A lysine on one of the target's loops was the most distinctive residue of this binding site, with the binder's aspartates, leucines and backbone gathered around it. The target was a bacterial YjdM C-terminal domain-containing protein, possibly just one domain of it, and the binder was a nanobody. All structures and outcomes described here were computed predictions, and none was checked by experiment.

Target sequence: MWKDAHGNVLQDGDTVTLIKDLKVKGSSSVLKVGTKVKNIRLVEGDHDIDCRIDGFGSMQLKSEFVKKV

Starting nanobody: QVQLVESGGGLVQAGGSLRLSCAASGRPVSTIDMAWFRQAPGKEREFVAAVLRSGTTDYADSVKGRFTISRDNAKNTVFLQMNSLKPEDTAVYYCAADVYRSSILDPGSFDYWGQGTQVTVSS

Predicted structure:
Amino acid sequence: MWKDAHGNVLQDGDTVTLIKDLKVKGSSSVLKVGTKVKNIRLVEGDHDIDCRIDGFGSMQLKSEFVKKV
Amino acid sequence: QVQLVESGGGLVQAGGSLRLSCAASGRPVSTIDMAWFRQAPGKEREFVAAVLRSGTTDYADSVKGRFTISRDNAKNTVFLQMNSLKPEDTAVYYCAADVYRSSILDPGSFDYWGQGTQVTVSS
């Protein structure tokens, strides 16, 4: 069961926001706190969340970096 | 399982150089993302430099042009060459490994950590 940074249960399709600025691997770009990420997909194993963010494409995030809207 | 052991820290005068080593075991360093983080007293652990499994390198803005990360696959070791050191570089330096596919260079994305090596830069 996946939980956001505040302990709220996450589900596929949820909208979340980033809880802090996150430096992206291989990029000079930073994902800013408060960035909204829609339609997340929860995954086991490698990380917690598959998602797509405008300007960055497909991203793999840990659930501890987000909060459910 | 990955074990990471840092070495090469010490006391150095401002303007000087140090080379940190991170010896890894358990996984080839060519198959995982490796990074250096540092933590000064009273501050949060911050990103310094990374070498991704692809060979791509990343640096924090504060160290670009002064620090160089490199990887020796035969020795299974990652190095951080630190030149033109400043007192603000004083910190405990940690080697870390991300064995999974995270997009993010944040301490929370790294699963394995060394115990750290102290770097002290005096004026």
């Amino acid at each position: 069961m996946w939980k956001d940074a505040h302990g709220n249960v996450l589900q596929d399709g949820d909208t979340v926001t980033l809880i802090k600025d996150l430096k992206v691997k291989g990029s000079s770009s930073v994902l800013k706190v408060g960035t909204k990420v829609k339609n997340i997909r929860l995954v086991e194993g490698d990380h917690d969340i598959d998602c797509r963010i405008d300007g960055f494409g497909s991203m793999q995030l840990k659930s501890e970096f987000v909060k459910k809207v | 399982q990955v074990q990471l052991v840092e070495s090469g820290g010490g006391l150095v005068q401002a303007g000087g150089s140090l080379r940190l080593s991170c010896a890894a075991s358990g996984r080839p360093v060519s198959t995982i993302d490796m990074a250096w983080f540092r933590q000064a007293p009273g501050k949060e652990r911050e990103f310094v430099a990374a070498v991704l499994r692809s060979g791509t390198t990343d640096y924090a803005d504060s160290v670009k042009g002064r620090f160089t990360i490199s990887r020796d696959n035969a020795k299974n070791t990652v190095f951080l060459q630190m030149n033109s050191l400043k007192p603000e570089d004083t910190a405990v330096y940690y080697c870390a490994a991300d064995v999974y596919r995270s997009s993010i260079l944040d301490p929370g994305s790294f699963d394995y950590w060394g115990q750290g090596t102290q770097v002290t830069v005096s004026s």

Numbering runs sequentially along each chain and follows no antibody scheme. The lysine, target K25, formed salt bridges with binder D33 and D98 and lay against binder L52 and L105. The nanobody's third binding loop, CDR3, supplied most of the interface, pairing with the target's backbone and covering a hydrophobic patch around target L22 and F65. Each variant was made from the best design so far, called the working design, and compared with it.

## Variant 1: D98->S

Binder D98, in CDR3, paired its negative charge with target K25. Changing it to serine was predicted to give weaker binding. S98 only grazed the lysine, and a salt bridge between binder R101 and target D46 also disappeared. A short, neutral side chain probably could not replace the carboxylate as a partner for K25.

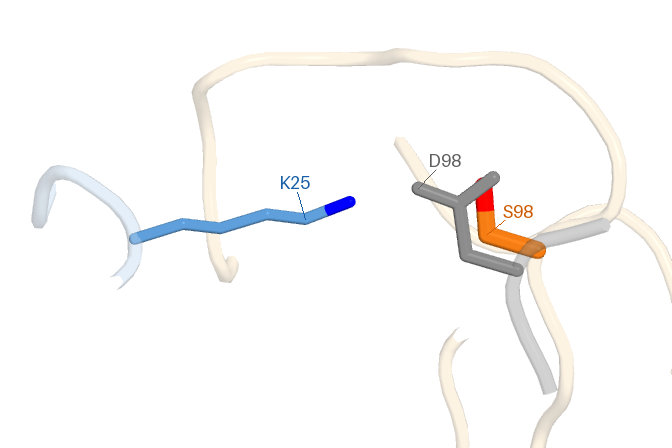
D98->S beside target K25, with the old side chain in gray, the new one in orange and target residues in blue. Here and below, any dashes link polar atoms that lie close in one sampled model; only those that persist from model to model count as bonds in the text.

## Variant 2: L105->H

L105, in CDR3, rested against target K23 and K25 and shared a backbone hydrogen bond with K23. The short version for histidine here: likely worse binding. H105 kept those contacts, though binder R101 lost its salt bridge to target D46. Leucine may have fitted the lysines' hydrocarbon stems better than a flat ring did.

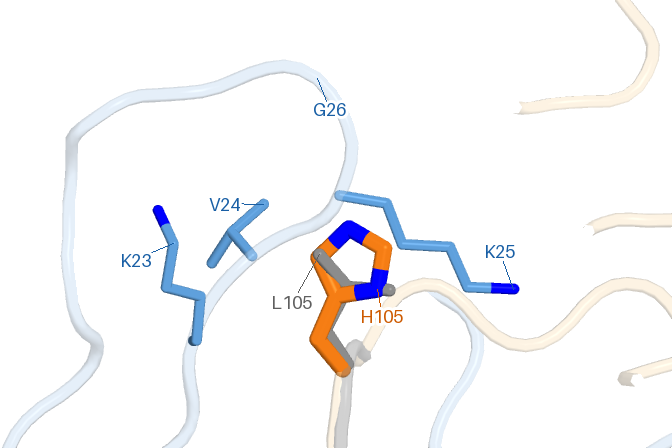
L105->H with target K23, V24, K25 and G26.

## Variant 3: S103->L

S103, in CDR3, paired its backbone with those of target K25 and Q60, lay against M59 and Q60, and made further hydrogen bonds to Q60. Had the binder taken on leucine here, the predicted result would have been a large loss of binding. The variant could not be placed reliably on the target, so its contacts were unknown. Leucine added bulk and removed a hydroxyl, and either might have disturbed the close backbone pairing.

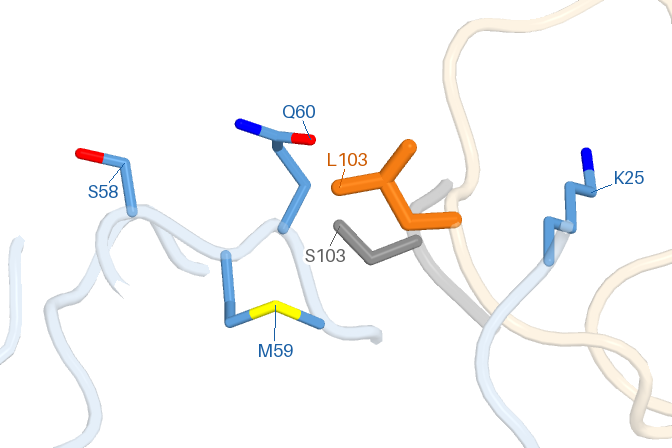
S103->L with target K25, S58, M59 and Q60.

## Variant 4: L105->F

Phenylalanine replaced binder L105, the leucine lying along target K23 and K25. The predicted effect was much weaker binding. No dependable arrangement of the complex emerged. Since polar histidine and nonpolar phenylalanine both fared worse than leucine, the shape of a rigid ring seemed a better explanation than polarity.

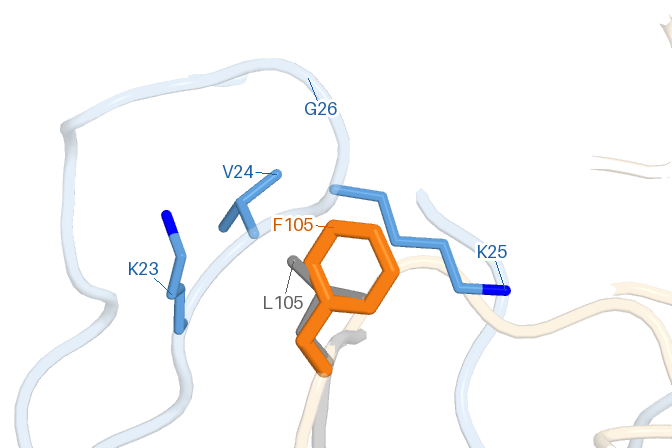
L105->F beside the target loop from K23 to G26.

## Variant 5: S109->R

S109, in CDR3, made only glancing contact with target K62 and F65. In short, arginine here likely meant far worse binding. The prediction did not settle on a trustworthy complex. A long, positive side chain may have been crowded, or repelled by K62, so light contact was no guarantee that a position was free to change.

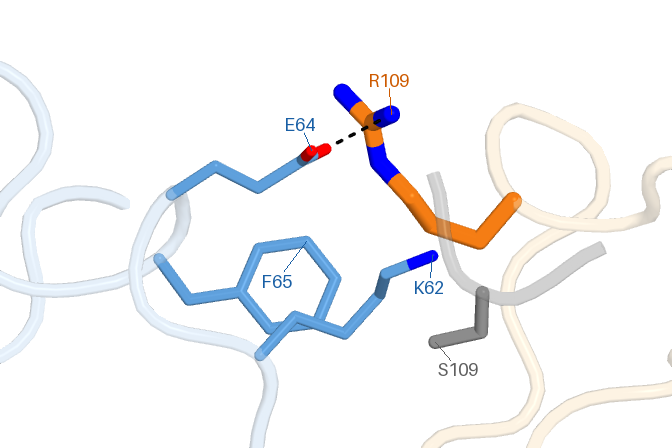
S109->R with target K62, E64 and F65.

## Variant 6: G108->K

The neighboring binder residue, G108, brushed target K62, E64 and F65. Had lysine taken its place, binding would have been expected to stay about the same. K108 settled against E64 and F65, while binder I104 lost its packing against target V24. The gain and loss may have offset each other, and the working design kept its glycine.

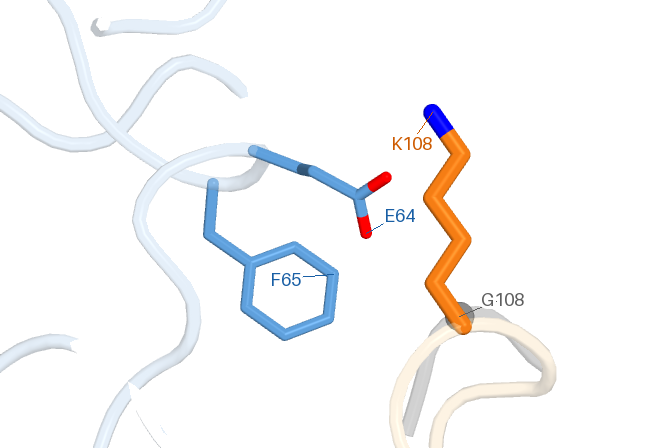
G108->K with target E64 and F65.

## Variant 7: S109->H

Histidine was tried in place of binder S109, at the fringe of target K62 and F65. The likely effect was that binding weakened. H109 hydrogen-bonded to the backbone of K62 and pressed against both residues, but binder I104 lost its packing with F65. The larger side chain may have won its contacts at the expense of the rest of the loop.

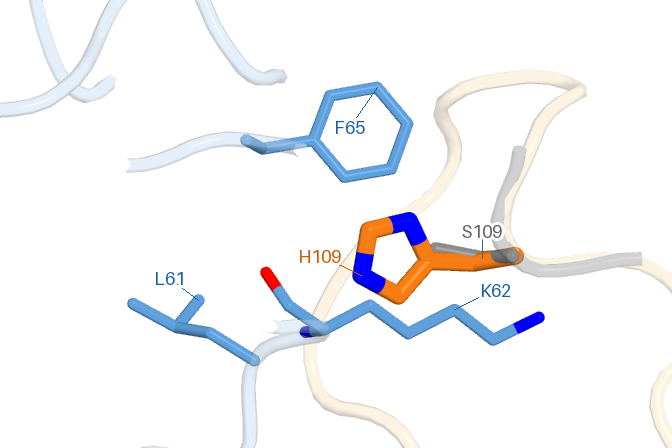
S109->H with target L61, K62 and F65.

## Variant 8: I104->T

I104, in CDR3, lay in the hydrophobic patch formed by target L22, V24, L61 and F65. The short version for threonine: likely better binding, and the mutation entered the working design.

T104 kept only the packing against L22, and binder R101 lost its salt bridge to target D46, so the contacts did not explain the gain. Threonine branches like isoleucine but is smaller, and perhaps sat more easily here. The result also suggested that losing the R101 bridge was not enough to explain variants 1 and 2.

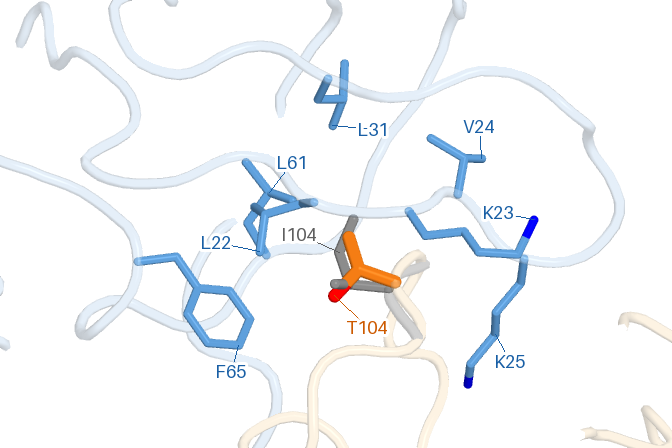
I104->T among target residues including L22, V24, L31, L61 and F65.

## Variant 9: D58->N

D58, in the binder's CDR2 loop, was hydrogen-bonded to the backbone of target G26. With asparagine in its place, the predicted result was an improvement in binding. N58 bonded to the backbone at both G26 and S27 and rested against G26. An amide can donate hydrogen bonds as well as accept them, which probably suited this exposed backbone. The working design now carried I104->T and D58->N.

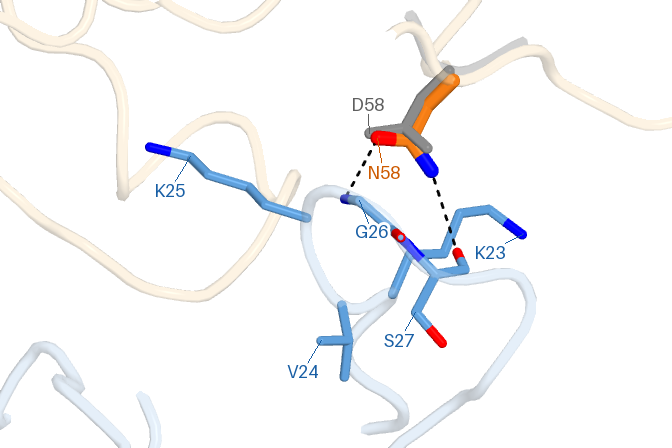
D58->N beside the target loop from K23 to S27.

## Variant 10: N58->L

Leucine replaced the new binder N58, which had bonded to the backbone of target G26 and S27. The expected effect was far weaker binding. L58 lay against target K25 and G26 without those hydrogen bonds, and binder D33 lost its packing against K25. Because leucine is roughly the shape of asparagine, the comparison pointed to a need for polar atoms here.

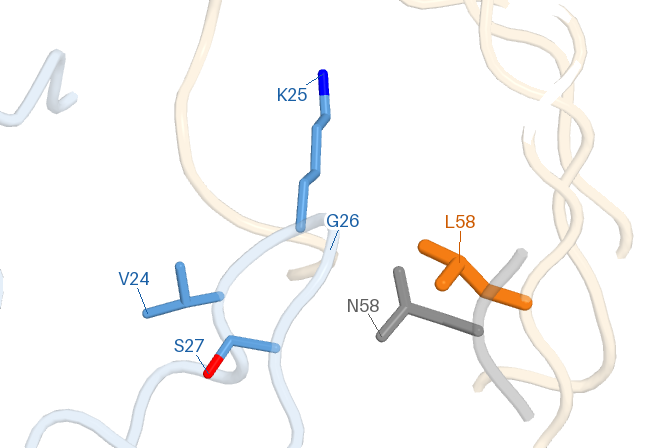
N58->L with target V24, K25, G26 and S27.

## Variant 11: S103->R

Binder S103, held close to target K25, M59 and Q60, was changed to arginine. In brief, binding was likely much worse. No reliable bound structure was obtained. Arginine is a capable hydrogen-bond donor, so polarity alone seemed insufficient when it came at the end of a long side chain.

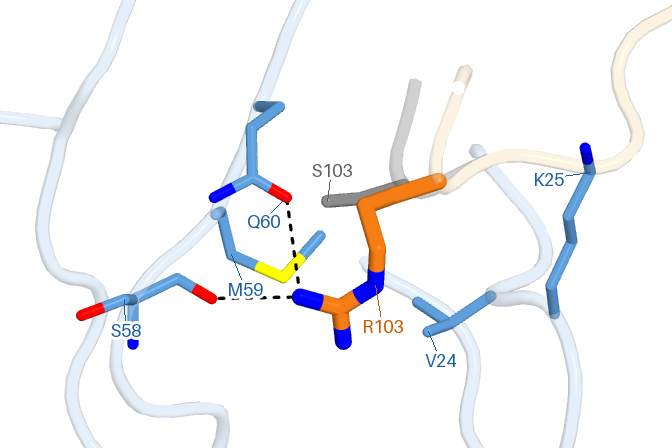
S103->R with target V24, K25, S58, M59 and Q60.

## Variant 12: S109->G

This mutation removed the side chain of binder S109, which had skimmed target K62 and F65. Had the binder adopted it, the expected result would have been a loss of binding. G109 touched the same residues just as lightly, leaving no explanation in the contacts. With larger and smaller replacements both disfavored, serine may have helped to hold the shape of CDR3 without crowding it.

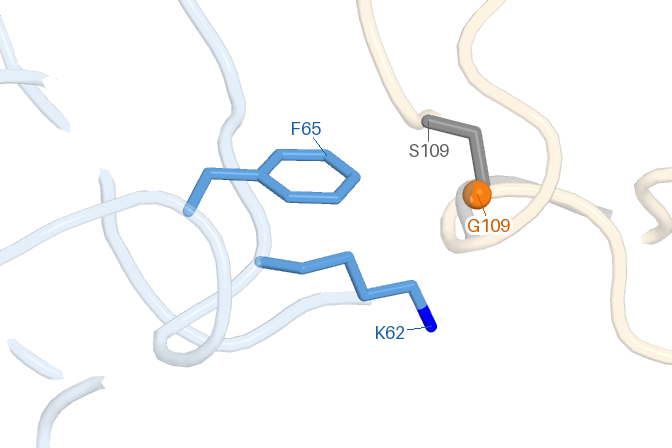
S109->G with target K62 and F65.

## Variant 13: S103->F

Phenylalanine took the place of binder S103, which had lain against target M59 and hydrogen-bonded to K25 and Q60. The likely effect was a steep drop in binding. The nanobody's position on the target became too uncertain to interpret. A bulky ring was presumably hard to accommodate where the backbones ran so close together.

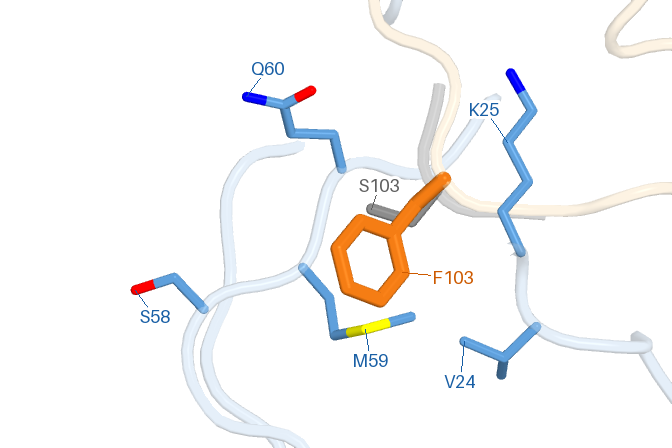
S103->F with target V24, K25, S58, M59 and Q60.

## Variant 14: T104->D

Binder T104, resting on target L22, was changed to aspartate. The short version: likely far worse binding. There was no credible complex from which to read new contacts. The hydrophobic patch had accepted isoleucine and favored neutral threonine, but burying a carboxylate there would probably have meant stripping away its water with little in return.

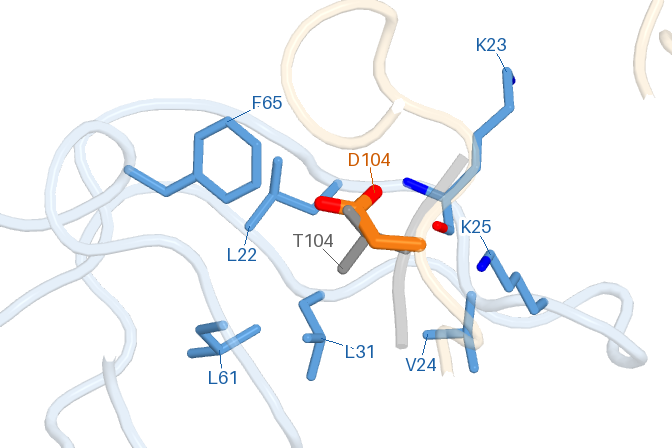
T104->D laid onto the earlier design's pose, with target residues including L22, V24, L31, L61 and F65.

## Variant 15: S102->N

S102, in CDR3, used its backbone to hydrogen-bond to target K25. When the binder took on asparagine here, the predicted result was improved binding, and S102->N joined I104->T and D58->N in the working design. N102 made the same backbone bond, so the contacts did not reveal why. An effect on the loop's preferred shape was one possibility.

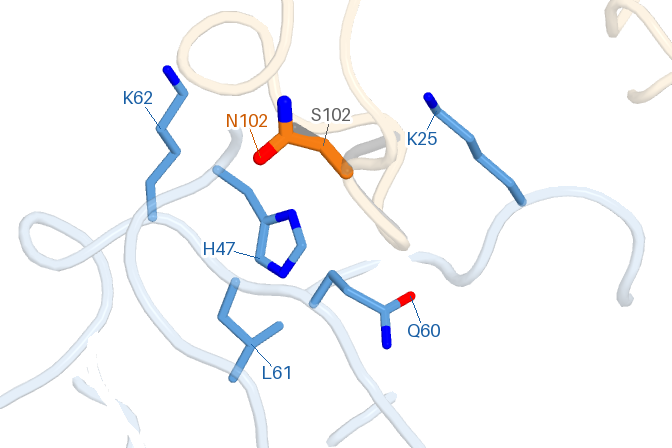
S102->N with target K25, H47, Q60, L61 and K62.

## Variant 16: N58->Q

Glutamine lengthened the side chain of binder N58, the partner of the target backbone at G26 and S27. The likely effect was that binding became neither stronger nor weaker. Q58 kept those hydrogen bonds and also reached the backbone of target V24, while binder N102 gained contact with target H47. The amide group seemed to matter more than its reach, and the working design retained asparagine.

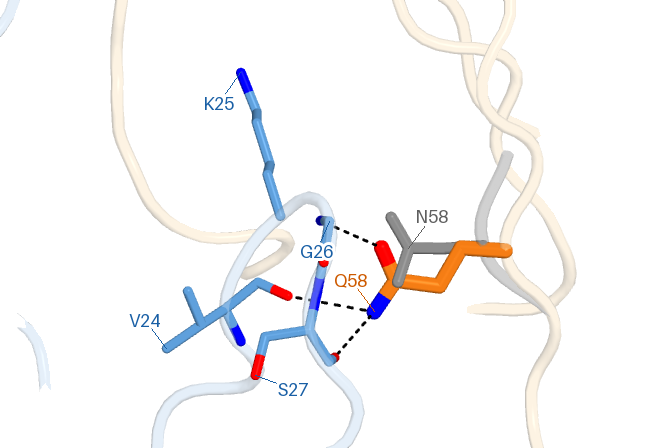
N58->Q with target V24, K25, G26 and S27.

## Variant 17: S103->V

Valine was substituted for binder S103 at its contact with target K25, M59 and Q60. Put briefly, binding was likely far worse. The bound arrangement was again uncertain. Even this modest enlargement was poorly tolerated, although every replacement tried here had both added bulk and removed the hydroxyl, so the two causes could not be separated.

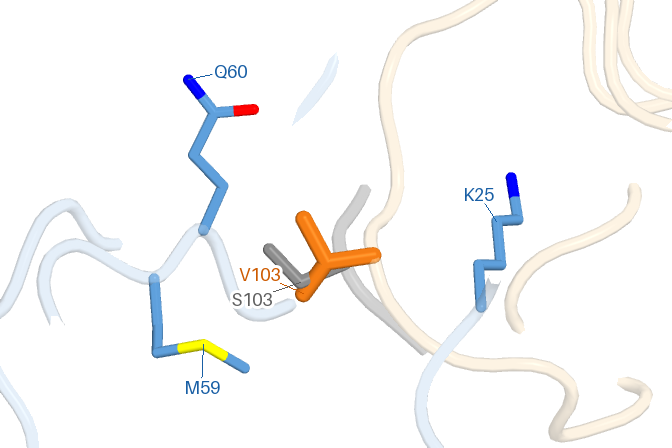
S103->V with target K25, M59 and Q60.

## Variant 18: D106->L

D106, in CDR3, formed a salt bridge with target K20 and touched L22 and F65, but it also sat near the like charge of target E64. Had the binder taken on leucine, the predicted result would have been a large loss of binding. L106 lay against K20, L22 and F65 with no charge to offer. The salt bridge was apparently worth more than any relief from repulsion by E64.

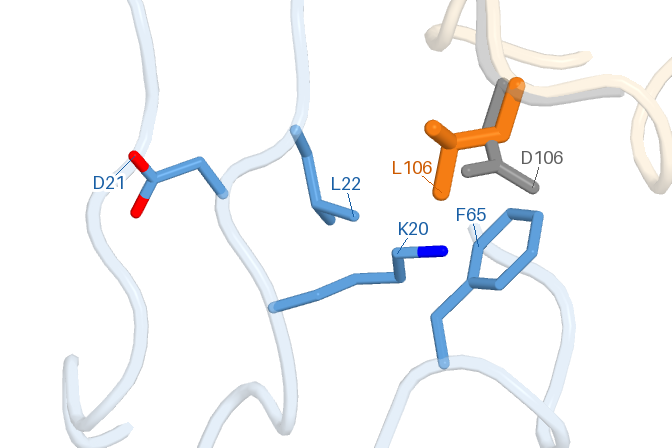
D106->L with target K20, D21, L22 and F65.

## The final design

The best design overall was variant 15, which carried D58->N, S102->N and I104->T. It was predicted to bind far better than the starting nanobody, and its interface was modelled with confidence.

Final sequence: QVQLVESGGGLVQAGGSLRLSCAASGRPVSTIDMAWFRQAPGKEREFVAAVLRSGTTNYADSVKGRFTISRDNAKNTVFLQMNSLKPEDTAVYYCAADVYRNSTLDPGSFDYWGQGTQVTVSS

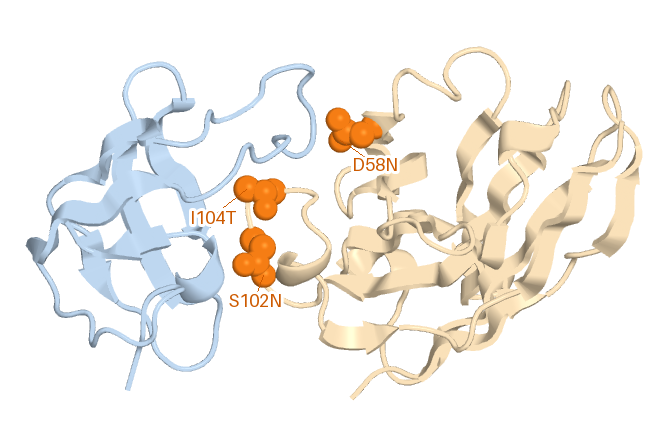
The whole final complex, with the target in pale blue, the binder in pale orange and the side chains changed by D58->N, S102->N and I104->T as orange spheres.

## What the target wanted from a binder

The predictions favored a CDR3 whose backbone paired with target K23, K25 and Q60 through binder positions 103 and 105. Serine was the only acceptable residue of those tried at 103, and leucine outperformed both rings at 105. Between them, small, neutral threonine suited position 104 best. Asparagine was preferred to serine at 102, and serine was best at 109, though the contacts explained neither preference fully.

Around this core, the favored design met the target's lysines with acidic side chains: binder D33 and D98 at K25, D106 at K20, and D111 at K62. Only D98 and D106 were tested, and replacing either reduced predicted binding. At binder position 58, the predictions favored an amide, either asparagine or glutamine, facing the backbone of target G26 and S27.

The changes to avoid in the binder were larger residues at 103, rings at 105, a negative charge at 104, a hydrophobic side chain at 58, bulk or glycine at 109, and removal of the acids at 98 and 106. Added contacts alone were a poor guide, and the predictions favored compact side chains that preserved the backbone hydrogen bonds and the charge pairs with the target's lysines.